How do you get a protein to hold on to a surface made of small helix residues, an exposed stretch of backbone and a scattering of charges? Nonpolar groups have to fit closely, while polar groups need partners to replace the water they give up. That was the problem posed by this site on bacterial phosphinothricin N-acetyltransferase, and the binder was a nanobody.

Here is the target: MPLIRPSRDEDVTAITAIYRHHVLTGTGTFEIDPPSEADMASRRADVLSKGLPYLVVEDEGRVIGFAYCNWFKPRPAYRFSAEDSIYMAPDAHRKGMGRALLAELCTQAERAGVRKFLAVIGDSGNAGSIGVHTAVGFNHVGVLKSCGWKFDRWLDVVMMEKPLGAADSTAPQ

And here is the starting nanobody: QLQLVESGGGLVQAGGSMRLSCAASRNILVYVMGWHRQAPGKQRELVAKIFDELTDYADSVKGRFTISRDNTKNTVYLQMNSLKVEDTAVYYCAARDLVDLDTYWGQGTQVTVSS

Predicted complex (target, then binder):
């Protein structure tokens, strides 16, 4: 039975391997050079230092996906608006696990005081990521045309958003 | 706390059909949803479970029962066709949380199949 849980320090090796696959083969990240384990550990520590969730999906002792959020931009005014990131291992055949992982990320981000998620999806042809975000309740905002270059082609960015918790109806704490 | 409310049970004649519903108090995407049943003097047994598009059925109900879900209503259904007297039981909605692997149960609804 798959388990969604907070990440642990020992998960960084598996997280790095999953992310490396997406960096080398997919448009869901515009990174070109896969980061090291040390880089990924530092990025995870930054997320956790802000009290934000960094989750994994474990199936039979193996990490098969991870998700986290961080401030949309590294500016304090964005501390209640986070960009979500979600990556599944290439051999994770359980189609609903991405949806479940993102749904739990929304729940934990809301508990941490986040009032809005922003999805920055590369590319407009990424029906899988768009579909996962739609299923969890994100709304389409727009498309930034031809703003990335990878695999010898121009890539779009699809913007989606989801209000969390009280959203903008109350001042955040 | 997840709450599950079953409805749709009752008395039905053998060969008939019945549909059970289970309304959840929150989004069901992180749960494996299912139906279990307990006949008098027997252990509770799995009838059907669903996670996203993946379904699994007990051998005794394959081809007669269909589990489905409506995520917009946070509701799971059990369509029961070609009912037999041996299907008589209390039917329980269950949700297994993928976060903590705890199982949440409804109160149950009686299904009685008369010959």
């Amino acid at each position: 039975m798959p388990l969604i849980r907070p990440s642990r320090d020992e998960d960084v090796t598996a997280i790095t391997a999953i992310y490396r696959h997406h960096v080398l083969t997919g448009t869901g990240t515009f990174e070109i050079d896969p980061p090291s384990e040390a880089d990924m550990a530092s990025r995870r520590a930054d997320v956790l230092s802000k009290g934000l969730p960094y989750l994994v999906v474990e199936d039979e002792g193996r990490v098969i996906g991870f998700a986290y959020c961080n401030w949309f931009k590294p500016r304090p005014a964005y501390r209640f608006s986070a960009e979500d990131s979600i990556y599944m291992a290439p051999d994770a055949h359980r189609k609903g696990m991405g949806r479940a992982l993102l749904a739990e990320l929304c729940t934990q981000a809301e508990r941490a005081g986040v009032r809005k998620f922003l999805a920055v999806i590369g590319d407009s042809g990424n029906a899988g990521s768009i579909g996962v975000h739609t299923a969890v309740g994100f709304n389409h905002v727009g498309v930034l045309k031809s703003c990335g270059w990878k695999f010898d082609r121009w890539l779009d960015v699809v913007m989606m958003e989801k209000p969390l918790g009280a959203a903008d109806s109350t001042a955040p704490q | 706390q997840l709450q599950l409310v079953e409805s749709g049970g009752g008395l039905v004649q053998a060969g008939g059909s019945m549909r059970l519903s289970c309304a959840a108090s929150r989004n069901i995407l992180v749960y494996v949803m299912g139906w279990h049943r307990q006949a008098p003097g027997k252990q509770r047994e799995l009838v059907a479970k669903i996670f996203d598009e993946l379904t699994d059925y007990a051998d005794s109900v394959k081809g007669r029962f269909t589990i489905s879900r409506d995520n917009t209503k946070n509701t799971v259904y059990l369509q029961m066709n070609s009912l037999k007297v041996e299907d008589t039981a209390v039917y329980y909605c269950a949700a297994r949380d993928l976060v903590d692997l705890d199982t949440y149960w409804g109160q149950g609804t009686q299904v009685t199949v008369s010959s």

Every structure and outcome I'll describe came from comparing computed models, and none was measured. Numbering runs sequentially along each chain, without an antibody scheme. Mutations were always in the binder, and each variant was built on, and compared with, the best design so far.

When phenylalanine 51 to isoleucine was introduced into CDR2, binding was predicted to weaken. The phenylalanine ring had rested against the target's Gly96, Met97 and Ala100, and with isoleucine the binder could not be placed reliably. Glycine and alanine leave a helix surface shallow, which probably suited a flat ring better than a branched side chain.

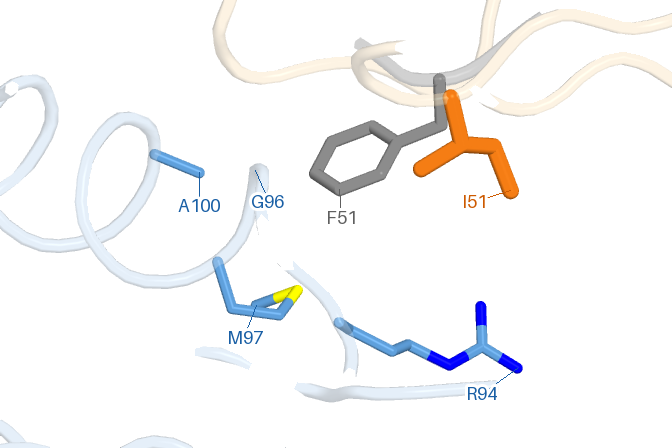
Phenylalanine 51 to isoleucine, overlaid on the earlier pose, with the old side chain gray, the new one orange, and target Arg94, Gly96, Met97 and Ala100 blue. In every panel, a dashed line is a polar contact in that particular model; the text goes by what most predictions agree on, which may be fewer bonds.

After leucine 98 to valine, in CDR3, the predicted affinity was lower. Leucine had touched the target's Ile4 and Met97 while its backbone hydrogen-bonded to that of Ile4. The variant's position was uncertain, but valine is shorter and branches closer to the backbone, so it may have lacked the reach.

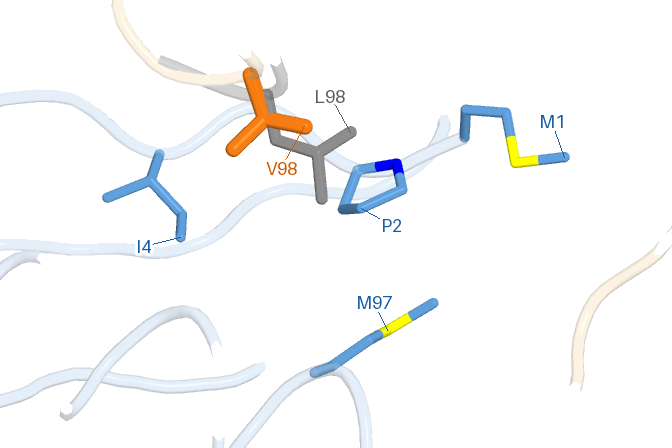
Leucine 98 to valine, beside target Met1, Pro2, Ile4 and Met97.

I'd call phenylalanine 51 to serine a predicted loser for binding. No dependable arrangement of the complex emerged. A small, polar serine presumably could not cover the patch around the target's Gly96 and Met97 as the ring had, and phenylalanine stayed.

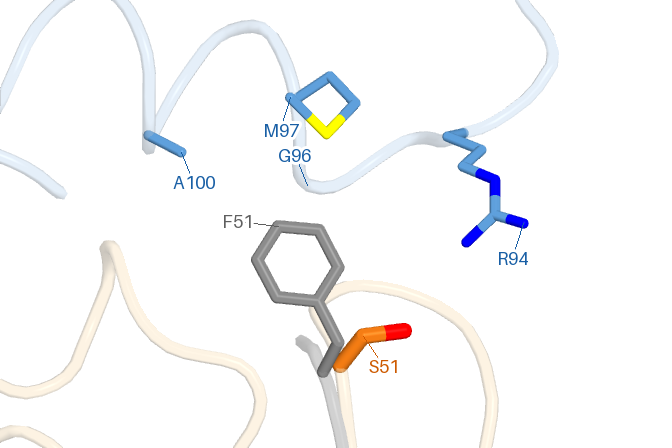
Phenylalanine 51 to serine, overlaid on the earlier pose, with target Arg94, Gly96, Met97 and Ala100.

When aspartate 52 to valine in CDR2 and leucine 101 to glycine in CDR3 went in together, modelled binding weakened. The aspartate had formed a salt bridge with the target's Arg99 and a hydrogen bond to the backbone of Gly96, while the leucine had leaned on the target's Leu3. Valine has no polar side chain and glycine no side chain at all, so either could have been responsible. The model was too uncertain to show new contacts.

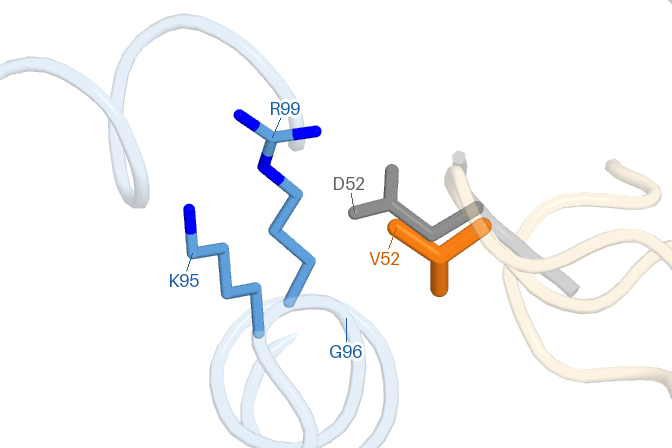
Aspartate 52 to valine, near target Lys95, Gly96 and Arg99.

After leucine 54 to glutamate, in CDR2, the predicted affinity was higher. Leucine had made no consistent contact, whereas glutamate formed a salt bridge with Arg94, in a loop of the target. The likely gain came from giving an idle position a charge that complemented its neighbor. This variant became the best design so far.

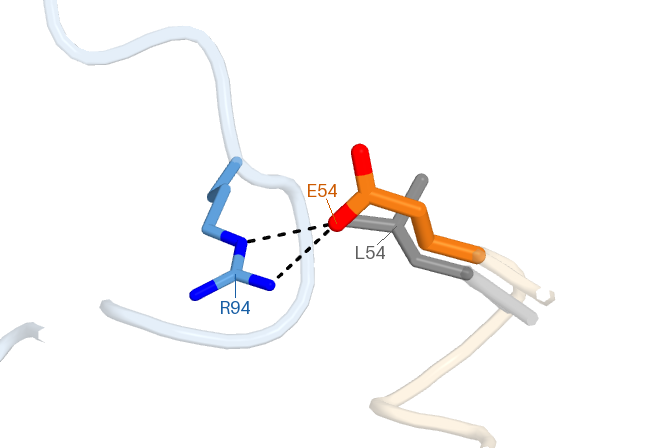
Leucine 54 to glutamate, with target Arg94.

I'd call aspartate 56 to glutamate, also in CDR2, neutral for predicted binding. The mutation kept the charge and lengthened the side chain by one carbon, but neither residue engaged the target in a lasting way. It was not carried forward.

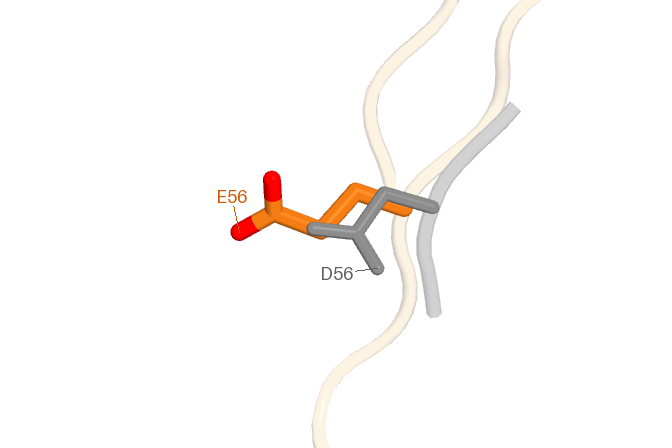
Aspartate 56 to glutamate, with no target residue close enough to draw.

With leucine 101 to histidine and aspartate 102 to glutamine introduced into CDR3, binding was predicted to improve. Histidine kept leucine's contacts with the target's Met1 and Leu3 and added a hydrogen bond to the backbone of Pro2. Position 102 had no stable contact before or after, and the binder's Leu98 lost touch with the target's Met97. A ring that both packs and hydrogen-bonds is an appealing explanation, but the pairing left the credit undivided. Both mutations were kept.

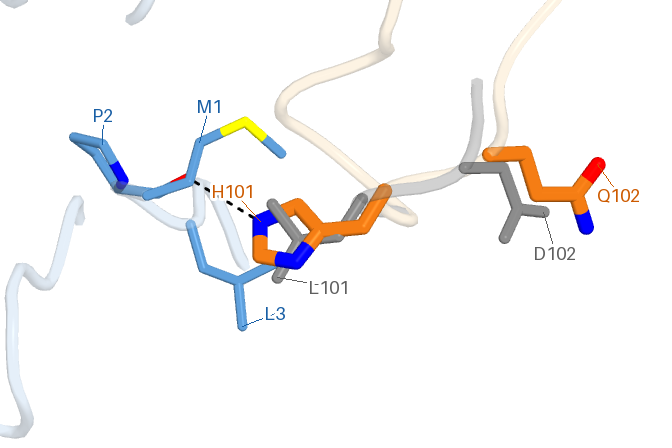
Leucine 101 to histidine and aspartate 102 to glutamine, with target Met1, Pro2 and Leu3.

After histidine 101 to serine, the computed affinity was lower. Serine only grazed the target's Leu3, giving up the packing against Met1 and the hydrogen bond to Pro2, and the binder's Leu98 also came away from Met1. This suggested that histidine was doing real work, though it did not separate the value of its bulk from that of its hydrogen bond.

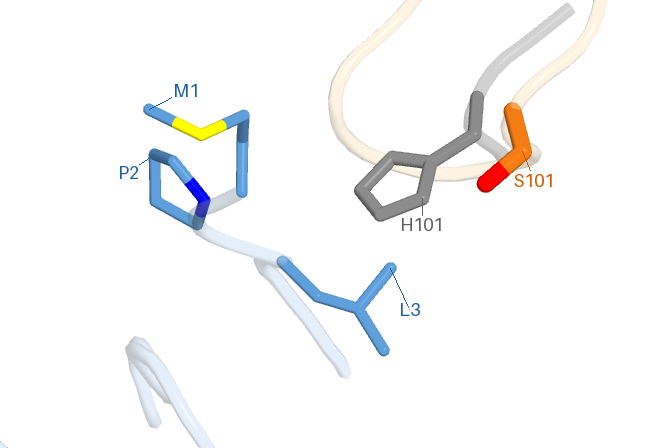
Histidine 101 to serine, beside target Met1, Pro2 and Leu3.

I'd call arginine 96 to isoleucine, in CDR3, neutral for modelled binding. Both side chains lay against the target's Met1. Arginine has a hydrocarbon stem beneath its charge, so nonpolar contact may have been all that this position needed to supply. The best design so far retained arginine.

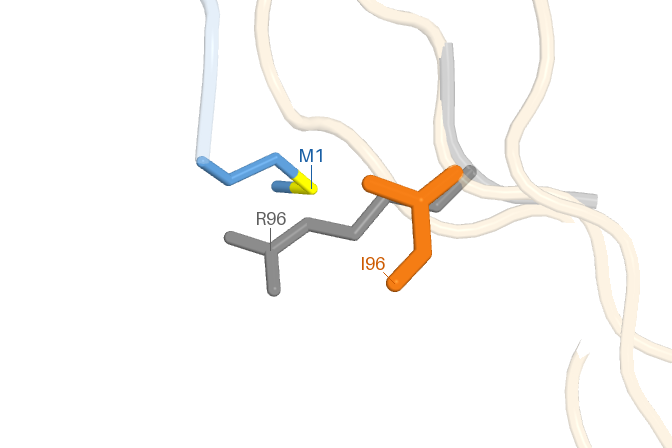
Arginine 96 to isoleucine, with target Met1.

When leucine 98 to alanine was introduced, predicted binding weakened sharply. Leucine had been nestled against the target's Met1 and Ile4, and without it the binder had no well-defined placement. Alanine can make the same backbone hydrogen bond to Ile4 in principle, so I'd infer that the side chain's packing helped hold this part of CDR3 in place.

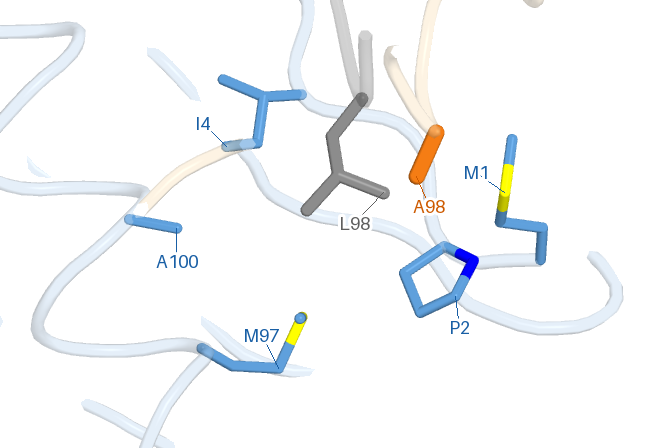
Leucine 98 to alanine, overlaid on the earlier pose, with target Met1, Pro2, Ile4, Met97 and Ala100.

After valine 30 to tyrosine, in CDR1, the expected affinity was much lower. Valine had sat against Ala100 and Glu104, a turn apart on the target's helix. The variant gave no trustworthy contacts to inspect, but a large aromatic ring may simply not have fitted where a compact valine had.

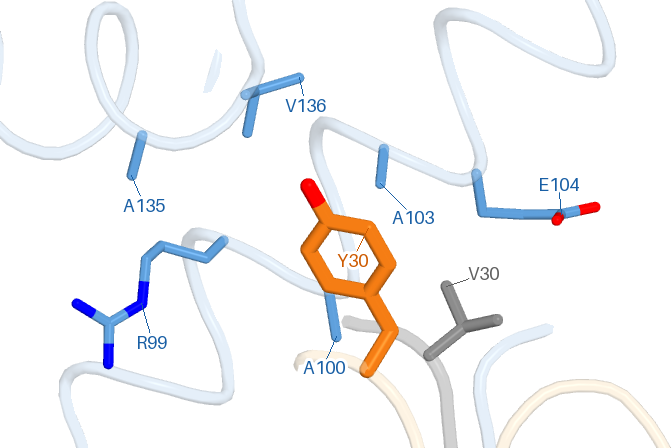
Valine 30 to tyrosine, among target Arg99, Ala100, Ala103, Glu104, Ala135 and Val136.

I'd call arginine 26 to glutamate, combined with leucine 98 to isoleucine, a heavy loser in the predictions. Arg26, in CDR1, had been close to the target's Arg111, so reversing its charge could have relieved a repulsion. Isoleucine, however, moves the branch point of a side chain that had fitted against the target's Met1 and Ile4. The earlier results at position 98 made me suspect that mutation, but the complex was poorly defined and neither was tested alone.

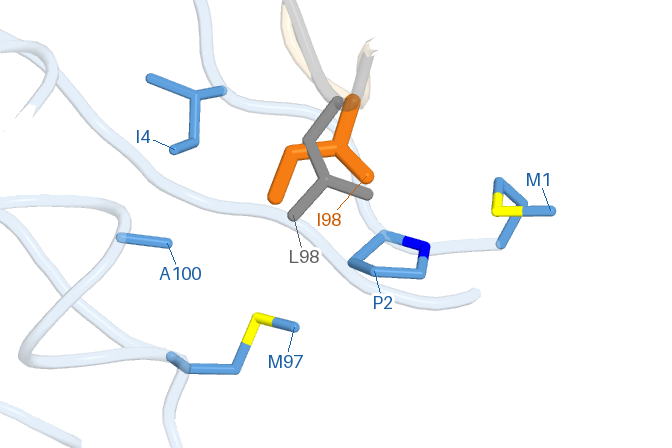
Leucine 98 to isoleucine, with target Met1, Pro2, Ile4, Met97 and Ala100.

When aspartate 97 to serine went into CDR3, binding was predicted to improve. Both residues merely brushed the target's Met1, so their own contacts did not explain it. Elsewhere, the binder's Leu98 gained contact with the target's Pro2, while its Phe51 lost contact with the target's Ala100. Perhaps a smaller, uncharged residue let the loop settle differently. Serine joined the best design so far.

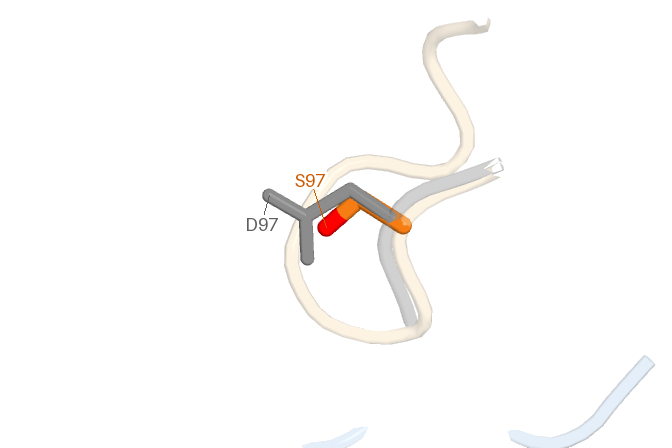
Aspartate 97 to serine, with no target residue near enough to be shown.

After valine 30 to leucine and phenylalanine 51 to methionine, the predicted affinity was far lower. Leucine still met the target's Ala100 and Glu104. Methionine kept the target's Met97 but traded Gly96 for Arg94. Meanwhile, the binder's Val32 gained packing against the target's Met1, and its Leu98 lost packing against Ile4. Changes spread over all three loops suggested that the binder had shifted, though I couldn't assign that to either mutation.

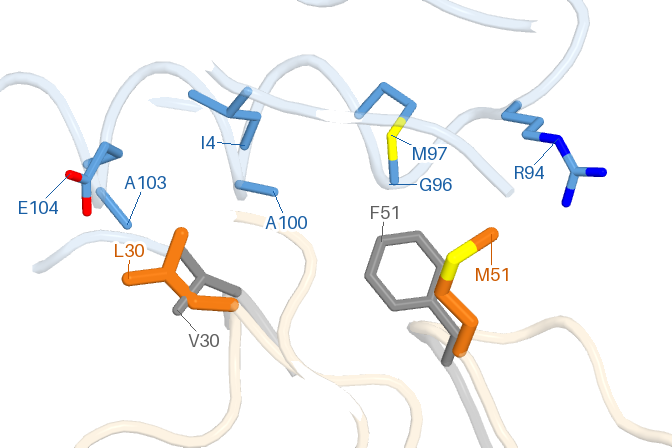
Valine 30 to leucine and phenylalanine 51 to methionine, with target Ile4, Arg94, Gly96, Met97, Ala100, Ala103 and Glu104.

I'd call leucine 29 to glycine with valine 32 to leucine, both in CDR1, a big loser for computed binding. Leu29 had covered the target's Ala103 and Val136, whereas glycine scarcely reached Ala100. At position 32, a faint contact with the target's Met1 disappeared. Uncovering a nonpolar patch and making the loop more flexible were plausible costs, but the larger residue at 32 could also have contributed.

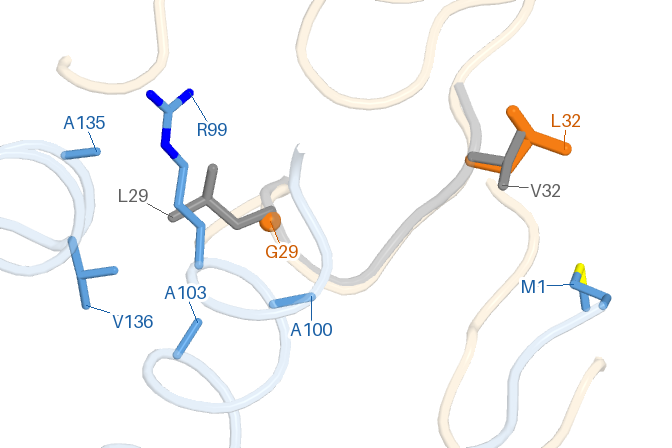
Leucine 29 to glycine and valine 32 to leucine, with target Met1, Arg99, Ala100, Ala103, Ala135 and Val136.

When arginine 96 to histidine and leucine 98 to tyrosine were introduced together, modelled binding weakened. Histidine still touched the target's Met1. Tyrosine preserved contact with the target's Met1, Pro2 and Met97, kept the backbone bond to Ile4 and added a hydrogen bond to Arg94, but it no longer packed against Ile4. The new polar bond may not have repaid that loss, although histidine's share was unknown.

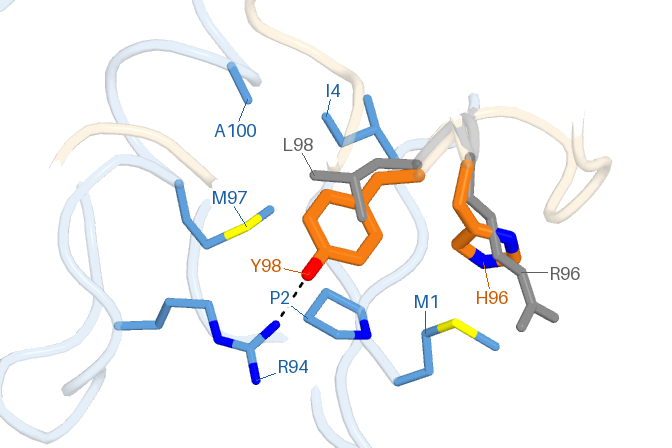
Leucine 98 to tyrosine and arginine 96 to histidine, with target Met1, Pro2, Ile4, Arg94, Met97 and Ala100.

The best design overall therefore carried leucine 54 to glutamate, aspartate 97 to serine, leucine 101 to histidine and aspartate 102 to glutamine. It was predicted to bind far better than the start, and its interface was modelled with confidence.

Here is its sequence: QLQLVESGGGLVQAGGSMRLSCAASRNILVYVMGWHRQAPGKQRELVAKIFDEETDYADSVKGRFTISRDNTKNTVYLQMNSLKVEDTAVYYCAARSLVDHQTYWGQGTQVTVSS

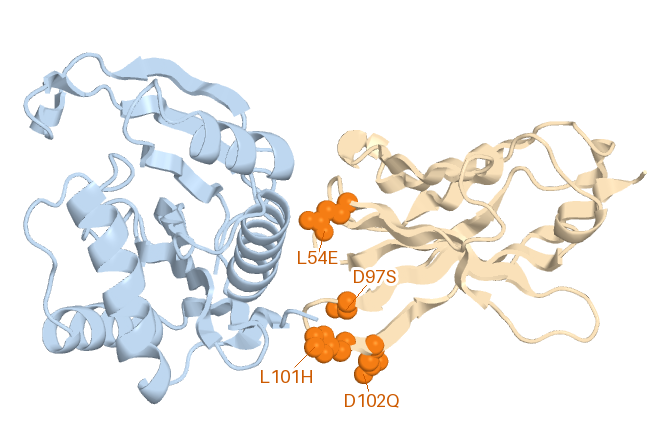
The whole final complex, with the target pale blue, the binder pale orange and the side chains that differ from the start as orange spheres.

So what did this target want from a binder? Along the target's N-terminal stretch, the predictions favored leucine at binder position 98, combining nonpolar packing with a backbone bond to Ile4, and histidine at 101, packing while bonding to the backbone of Pro2. Serine was preferred to aspartate at binder position 97, while 96 accepted either arginine or isoleucine.

Against the target's helices, they favored the binder's flat Phe51, compact Val30 and nonpolar Leu29, with acidic residues at 52 and 54 facing the target's Arg99 and Arg94. The evidence for positions 29 and 52 came only from paired mutations. The things to avoid, by these predictions, were shrinking or reshaping Leu98, removing the ring at 51, putting a bulky residue at 30 and cutting back the side chain at 101.